Client: The target is a DUF6985 domain-containing protein from Hymenobacter.

Target sequence: MLNWKETLRFSEFEGLTATVLLDFLRRKEPVSISFGEYGDMTELTSEAEAATEILLQRLPDLEQIVASTAFEHYQNVSREFKRIYGEKVEIPFAADAAALLPFYQLQRIYLPEDSEEGRFGLGFECEWEIEHGFGIQFRNWKIVEVGGDAEAFSFYD

Starting minibinder: MLSKEELKKMLRERLKEDKDEYHEARRILKALYRGGTPPFFAFRSVSDDDDLADHLERVIDEKEAEIIEIREALRALR

Predicted complex (target, then binder):
């Protein structure tokens, strides 16, 4: 049972947020949830509550696609960094998706202002792309954007 | 003279940019405080870590203030 609703808070800087203790990608850590990209949601709506609850229920089912996406992103970024900067770039070594898990961490879940089931972003800190981070945006439970952290919170119609 | 909808659109795009810059600065600053060997920073070269840390802290403060102002403005336009 998740008690994230007891942690709800609003500030002008962060908007409406909550914290959930999440067991995800072999980490068990507090993760922030941001409700609404523009700060219009100052109190939790029934739609945002429902979208959040089913997201948290289904998030374990997404571990494999998230881990493989992270590894593909890691491979692409590593190849690009080595092409541009040569062997001087220090990038952690990981032979597969499982070995990569210690090198990134889910920091924030983003929900759009207009609540929609299966539409959310996952923002990660990662060691292979410190400046931009790593982000994944989902729509209808499918990945629609992969990139830096901005891709996780930039919802477009 | 901008319409209400045009002003909202401009503020929303600026908000996304400020959030991206805020989070980027915080990630770089965190890496500096860990004392590790970070990847090459492509956006600039600074003379030492203390000067870069001071710069990043100013950016963070500025973007936080801008984000607050933009969100207040957007709510006033609802």

Consultant: All structures and binding effects here are inferred by computation, not observed.

Client: The first mutant is R12Q+L15E+F43W+L74Y. Binder R12, L15 and L74 all rest against target Y38, while F43 has no lasting contact. Which way does binding move?

Consultant: Sharply downward, by prediction. No reliable bound arrangement emerges. Changing Y38's neighbours together, including swapping a greasy leucine for a charge, may spoil the ring's surroundings. The starting sequence remains the working design.

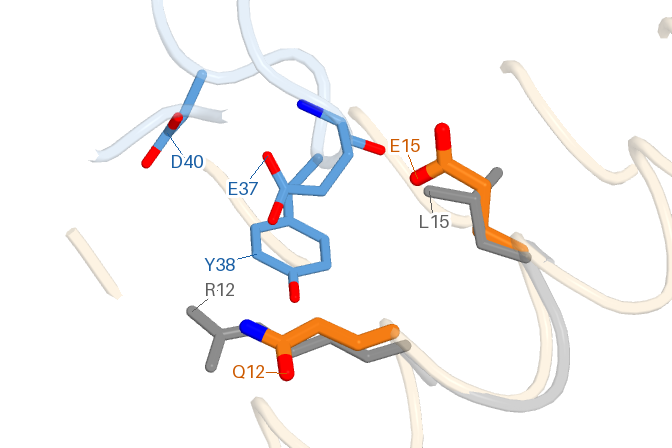
Binder L15E and R12Q near target E37, Y38 and D40, with old side chains gray, new ones orange and target residues blue. Only one of the repeated predictions is pictured each time, with dashes for its possible hydrogen bonds; a bond that most other predictions lack is treated as absent in the text.

Client: Does R27Y+F40M make the association less stable? Binder R27 forms a salt bridge with target D149 and hydrogen-bonds to the backbone of I130, E131 and H132. Binder F40 touches target Y85.

Consultant: Yes, it is predicted to be much less stable, with no dependable placement on the target. Tyrosine lacks arginine's charge and multiple hydrogen-bond donors, a plausible cause, though F40M may contribute.

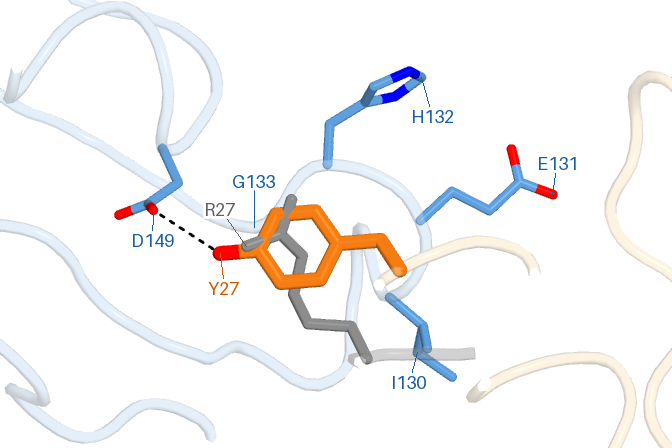
Binder R27Y beside target I130, E131, H132 and D149.

Client: Would ordering P39V+R71Y give me a better binder? P39 grazes target E90. R71 lies against target Y38 and hydrogen-bonds to the backbone of F13, E14 and E37.

Consultant: No, a far worse one is predicted. V39 reaches target F81 and V89, and Y71 meets Y38 and G39, but the arginine's backbone bonds disappear, as does binder R75's salt bridge to target E12. Those losses may matter here, but neither mutation can be blamed alone.

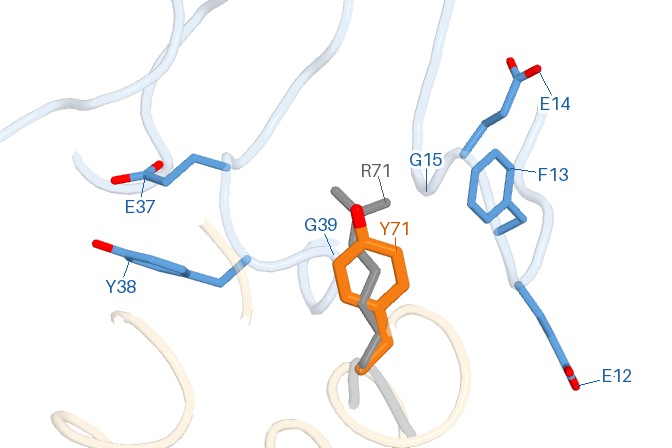
Binder R71Y among target F13, E14, E37, Y38 and G39.

Client: Would you expect E64T+I68G to loosen the hold? Both original residues touch target F13, and I68 also touches target E12.

Consultant: Yes, the modelled hold loosens greatly. T64 still meets F13, but G68 only skims E12. Glycine removes a hydrophobic side chain from the ring and tends to destabilize helices, and either effect could hurt.

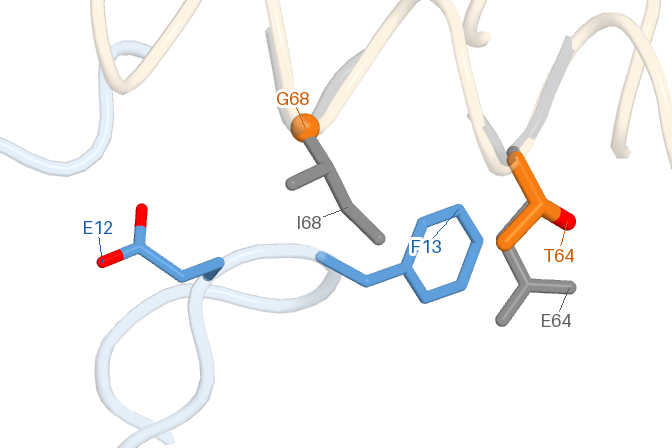
Binder I68G and E64T beside target E12 and F13.

Client: What would you expect from K16I+K19R+I28Y+F40H? K16 touches target Y38, S154 and Y156, hydrogen-bonding to Y38 and the F155 backbone. K19 touches target F153, I28 touches E131, and F40 touches Y85.

Consultant: Expect weaker binding. I16 meets target F153 and S154 but loses the hydrogen bonds, R19 stays on F153, and Y28 finds no lasting partner. H40 adds target F81 and E131, while binder R27 loses its backbone bonds. The lost polar contacts may outweigh the new packing.

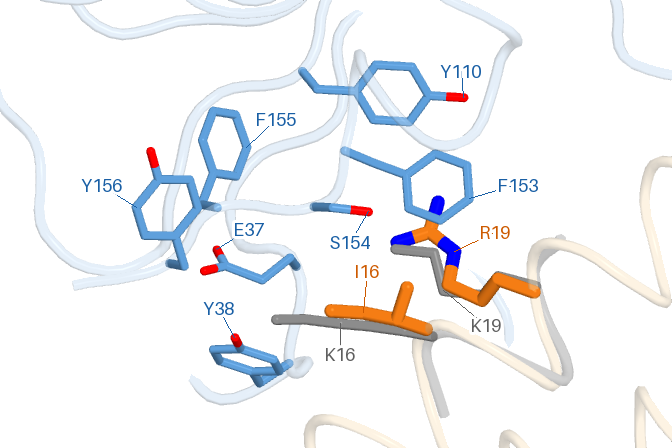
Binder K16I and K19R near target Y38, F153, S154, F155 and Y156.

Client: Which direction for E13R+E24D+R27L+E72D? Binder E13 brushes target Y156. E24 hydrogen-bonds to target H132 and sits near the like-charged E131, R27 grips that same loop and D149, and E72 lies against target E12.

Consultant: Steeply downward in the prediction, with no credible complex. Leucine cannot supply R27's salt bridge or hydrogen bonds, which makes it a suspect, but the other mutations cloud the attribution.

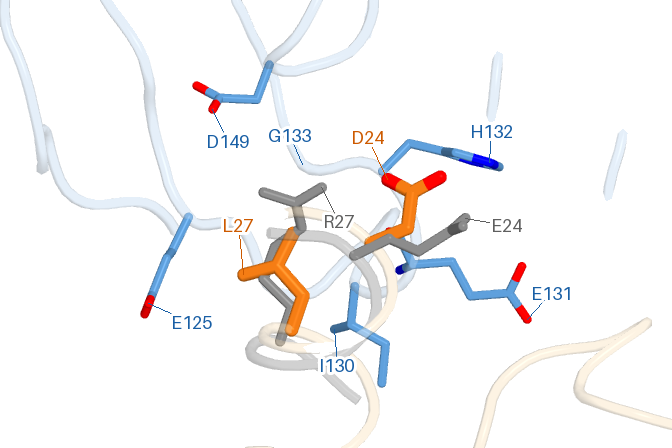
Binder R27L and E24D near target I130, E131, H132 and D149.

Client: Does I28Y+F43Y+R71I+R75D destabilize the association? I28 touches target E131 and F43 has no regular partner. R71 bonds to the target backbone around F13 and E37, while R75 pairs with target E12 and bonds to the G39 backbone.

Consultant: Yes, severely, according to the prediction, and the binder has no well-defined position. Removing both arginines and adding an aspartate probably suits this acidic patch poorly.

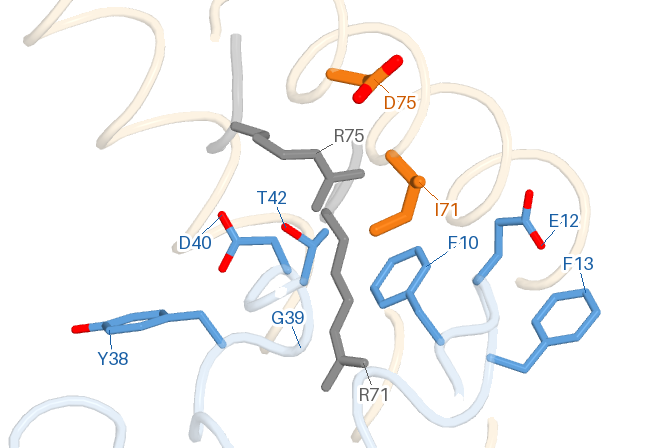
Binder R71I and R75D near target E12, F13, Y38, G39 and D40.

Client: Would K30Y+E64I be a better binder to order? K30 forms a salt bridge with target E125, and E64 touches target F13.

Consultant: No, it is predicted to be much worse. I64 keeps F13, but Y30 makes no lasting contact. Binder R27 picks up E125, while binder K16 loses its packing against target Y38 and its F155 backbone bond. Losing the lysine's charge may unsettle the wider interface.

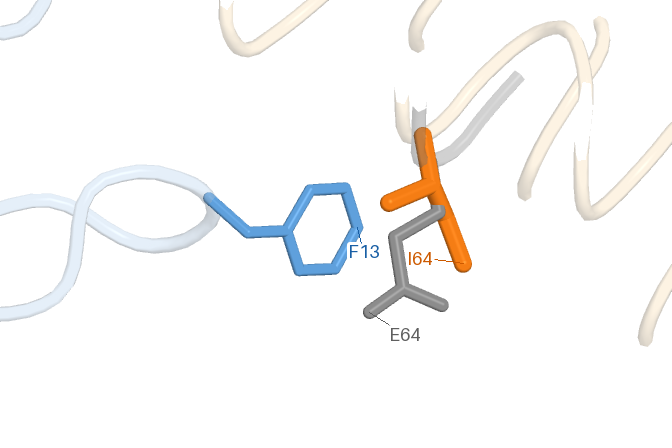
Binder E64I beside target F13.

Client: Would K19P+A31E+R34E+E72Y loosen the hold? K19 rests on target F153, A31 grazes I130, R34 has no consistent contact, and E72 sits against the target's similarly charged E12.

Consultant: Yes, a far looser hold is predicted, with no trustworthy bound structure. Proline may disrupt the first helix, and the added glutamates could repel this acidic target. Any benefit of removing E72's charge is hidden.

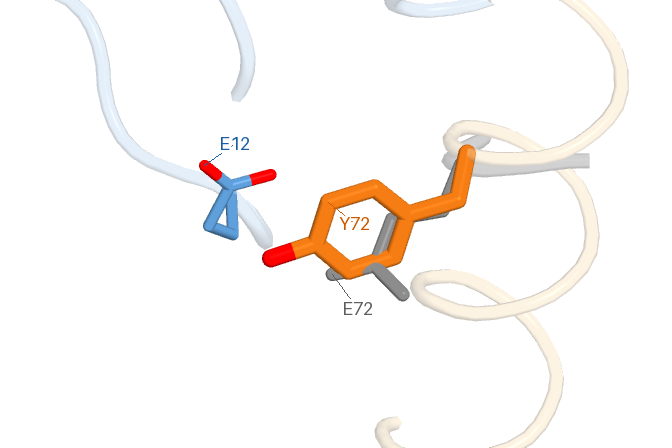
Binder E72Y beside target E12.

Client: What should I expect from K19V+Y22M? K19 leans on target F153 and Y22 on target F13.

Consultant: Weaker binding, likely. Both replacements keep those partners, but binder R71 loses its bonds to the target's E14 and E37 backbone. Valine favors helices less than lysine does, and methionine gives up an aromatic pairing, though the contacts don't settle the cause.

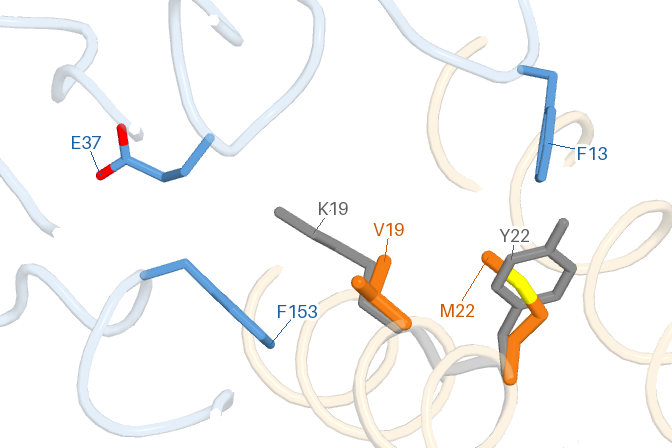
Binder K19V and Y22M near target F13, E37 and F153.

Client: Which way does T37Q+I67W send binding? T37 just reaches target E90, and I67 touches target F13.

Consultant: Predicted binding deteriorates. Q37 has no stable partner, while W67 spans target F13 and Y38. Binder R71 trades its bonds to the target's F13, E14 and E37 backbone for E12 and G39, suggesting that the bulky tryptophan crowds its neighbour.

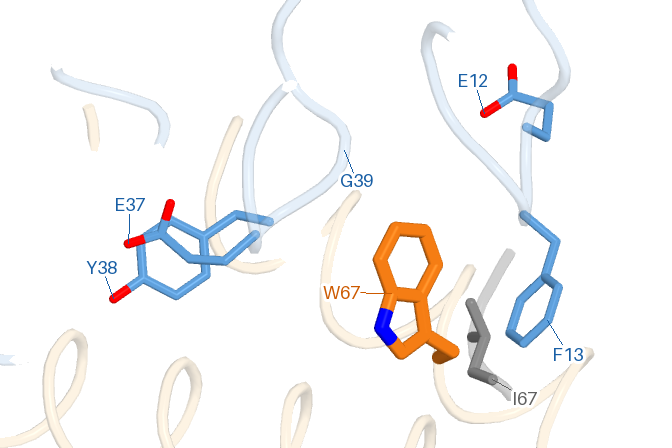
Binder I67W among target E12, F13, E37, Y38 and G39.

Client: Does K16Y+E24G+P39I+A42S make the association less stable? K16 contacts target Y38 and the S154 to Y156 stretch. E24 bonds to target H132 but lies near the negative E131. P39 skims target E90, and A42 has no steady partner.

Consultant: No, the computed association becomes more stable, and this is now the working design. Y16 lies against target E37, F153, S154 and Y156, keeping the F155 backbone bond. G24 hardly reaches E131, S42 hydrogen-bonds to it, and I39 has no lasting contact. Aromatic packing, less repulsion and the new bonds could each help, despite binder R27 losing some backbone bonds.

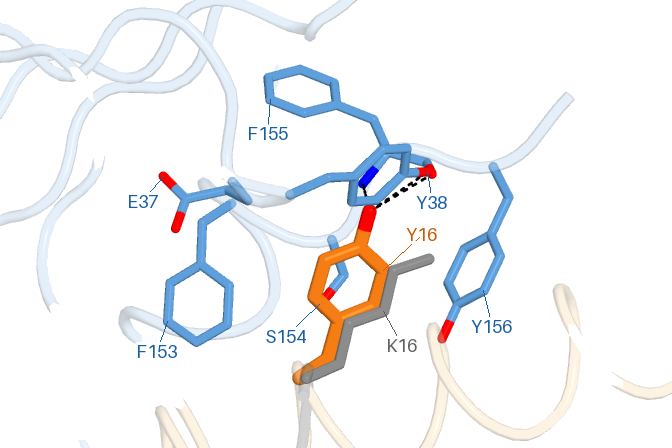
Binder K16Y near target E37, Y38, F153, S154, F155 and Y156.

Client: Would ordering Y16F+R27Y+K30Y+R71V improve on that? Y16 lies along the target's F153 to Y156 stretch. R27, K30 and R71 form salt bridges with target D149, E125 and E37 respectively, and both arginines also bond to its backbone.

Consultant: No, expect a far worse binder, with no convincing bound arrangement. Stripping positive charges from these acidic partners is the likeliest reason, so this says little about the Y16 hydroxyl.

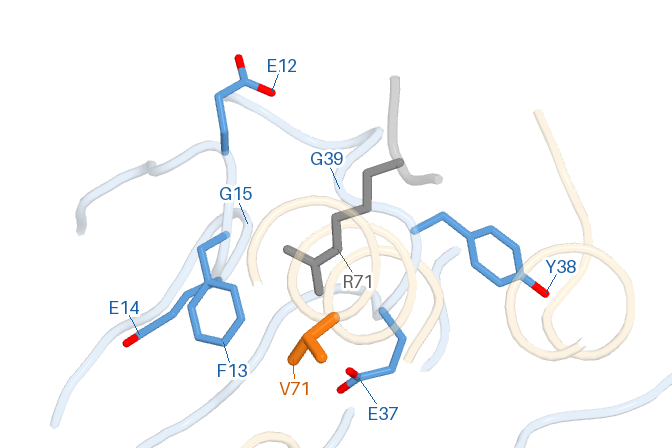
Binder R71V, laid onto the earlier design's pose, near target F13, E14, E37 and Y38.

Client: Would F41P+R71Y loosen the working design's hold? F41 touches target E131. R71 pairs with target E37, touches E14 and Y38, and bonds to the nearby backbone.

Consultant: No, the predicted hold is about the same, so the working design stays. P41 only brushes target Y85 and E131, Y71 lies against F13, Y38 and G39, and binder I39 now meets target Y85 and V89. This packing may offset the lost polar contacts. R71Y fared badly alongside P39V, so its effect seems to depend on the surrounding sequence.

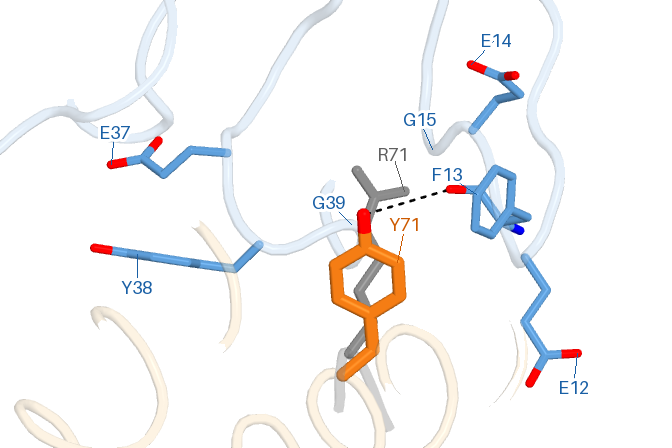
Binder R71Y near target F13, E14, E37, Y38 and G39.

Client: What would you expect from R12W+S42K? R12 touches and hydrogen-bonds to target Y38, and S42 hydrogen-bonds to target E131.

Consultant: Stronger binding, probably, and this becomes the working design. W12 spreads across target E37, Y38 and Y156, while K42 forms a salt bridge with E131. Binder D20 also gains a bond to target H132, though binder K19 loses its pairing with E37. A broad ring among tyrosines and a positive charge beside glutamate both make sense, but their contributions can't be separated.

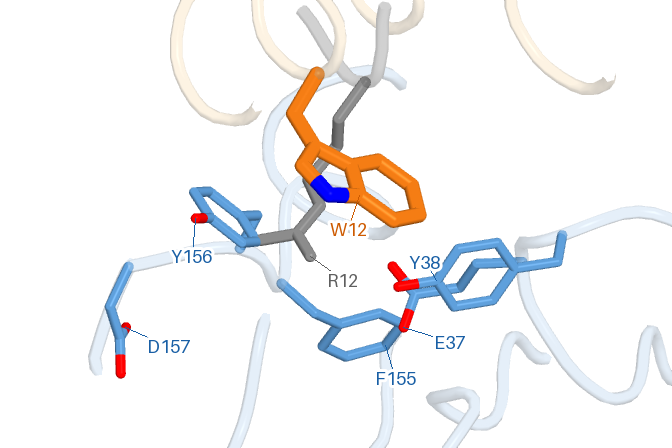
Binder R12W near target E37, Y38 and Y156.

Client: Which direction for W12E+I28V? W12 covers target E37, Y38 and Y156, and I28 touches target E131.

Consultant: Downward, as predicted, so neither is kept. Binder E12 touches and hydrogen-bonds to target Y38 but gives up E37 and Y156, while V28 retains E131. Losing the broad ring and putting an acid near E37 probably costs more than the hydrogen bond returns.

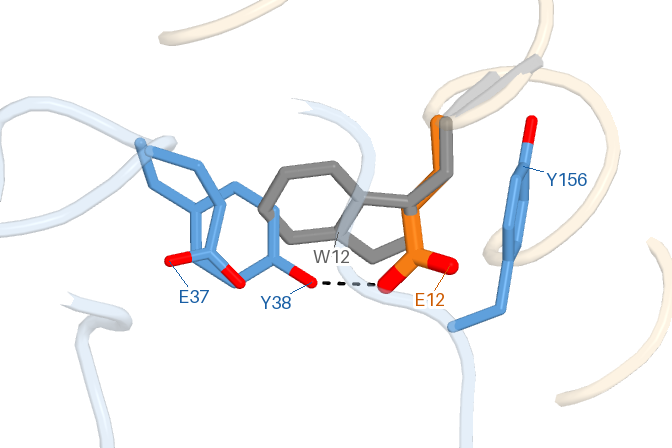
Binder W12E near target E37, Y38 and Y156.

Client: Which design is best overall?

Consultant: The one carrying R12W+K16Y+E24G+P39I+A42K, with position 42 changed by way of serine. It is predicted to bind better than the start, with a confidently modelled interface.

Final sequence: MLSKEELKKMLWERLYEDKDEYHGARRILKALYRGGTPIFFKFRSVSDDDDLADHLERVIDEKEAEIIEIREALRALR

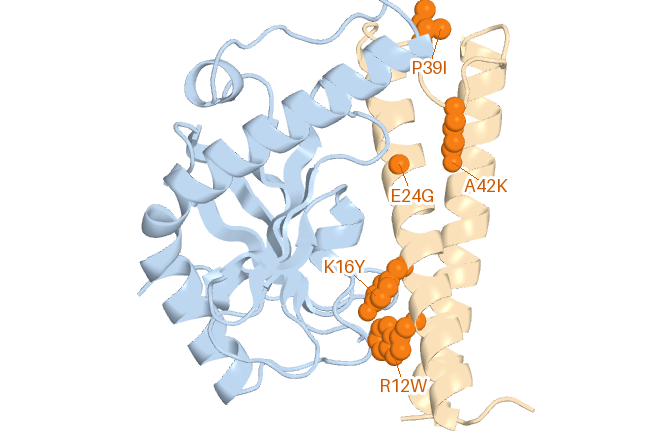
The whole final complex, with the target pale blue, the binder pale orange and side chains that differ from the start as orange spheres.

Client: What does this target want from a binder?

Consultant: The predictions favor covering its exposed rings and complementing its acids, though every mutant combines changes, so single-position preferences are inferences.

They favor aromatics at binder 12 and 16, against target Y38, Y156 and F153. Target F13 is covered by binder Y22, I67 and I68, and target Y38 also by L74. Binder F40 rests on target Y85.

They favor positive side chains at binder 27, 30 and 42, facing target D149, E125 and E131. Every mutant replacing R27 loses a reliable bound structure. Arginines at 71, 75 and 78 suit the region around target Y38 and D40, although tyrosine at 71 is tolerated in one setting.

They disfavor stripping several positive charges, adding acids near the target's own, tryptophan at 67 and proline within the first helix. Glycine depends on the site: it appears in a gain at 24, where it replaces an acid near target E131, and in a large loss at 68, where it removes packing against target F13.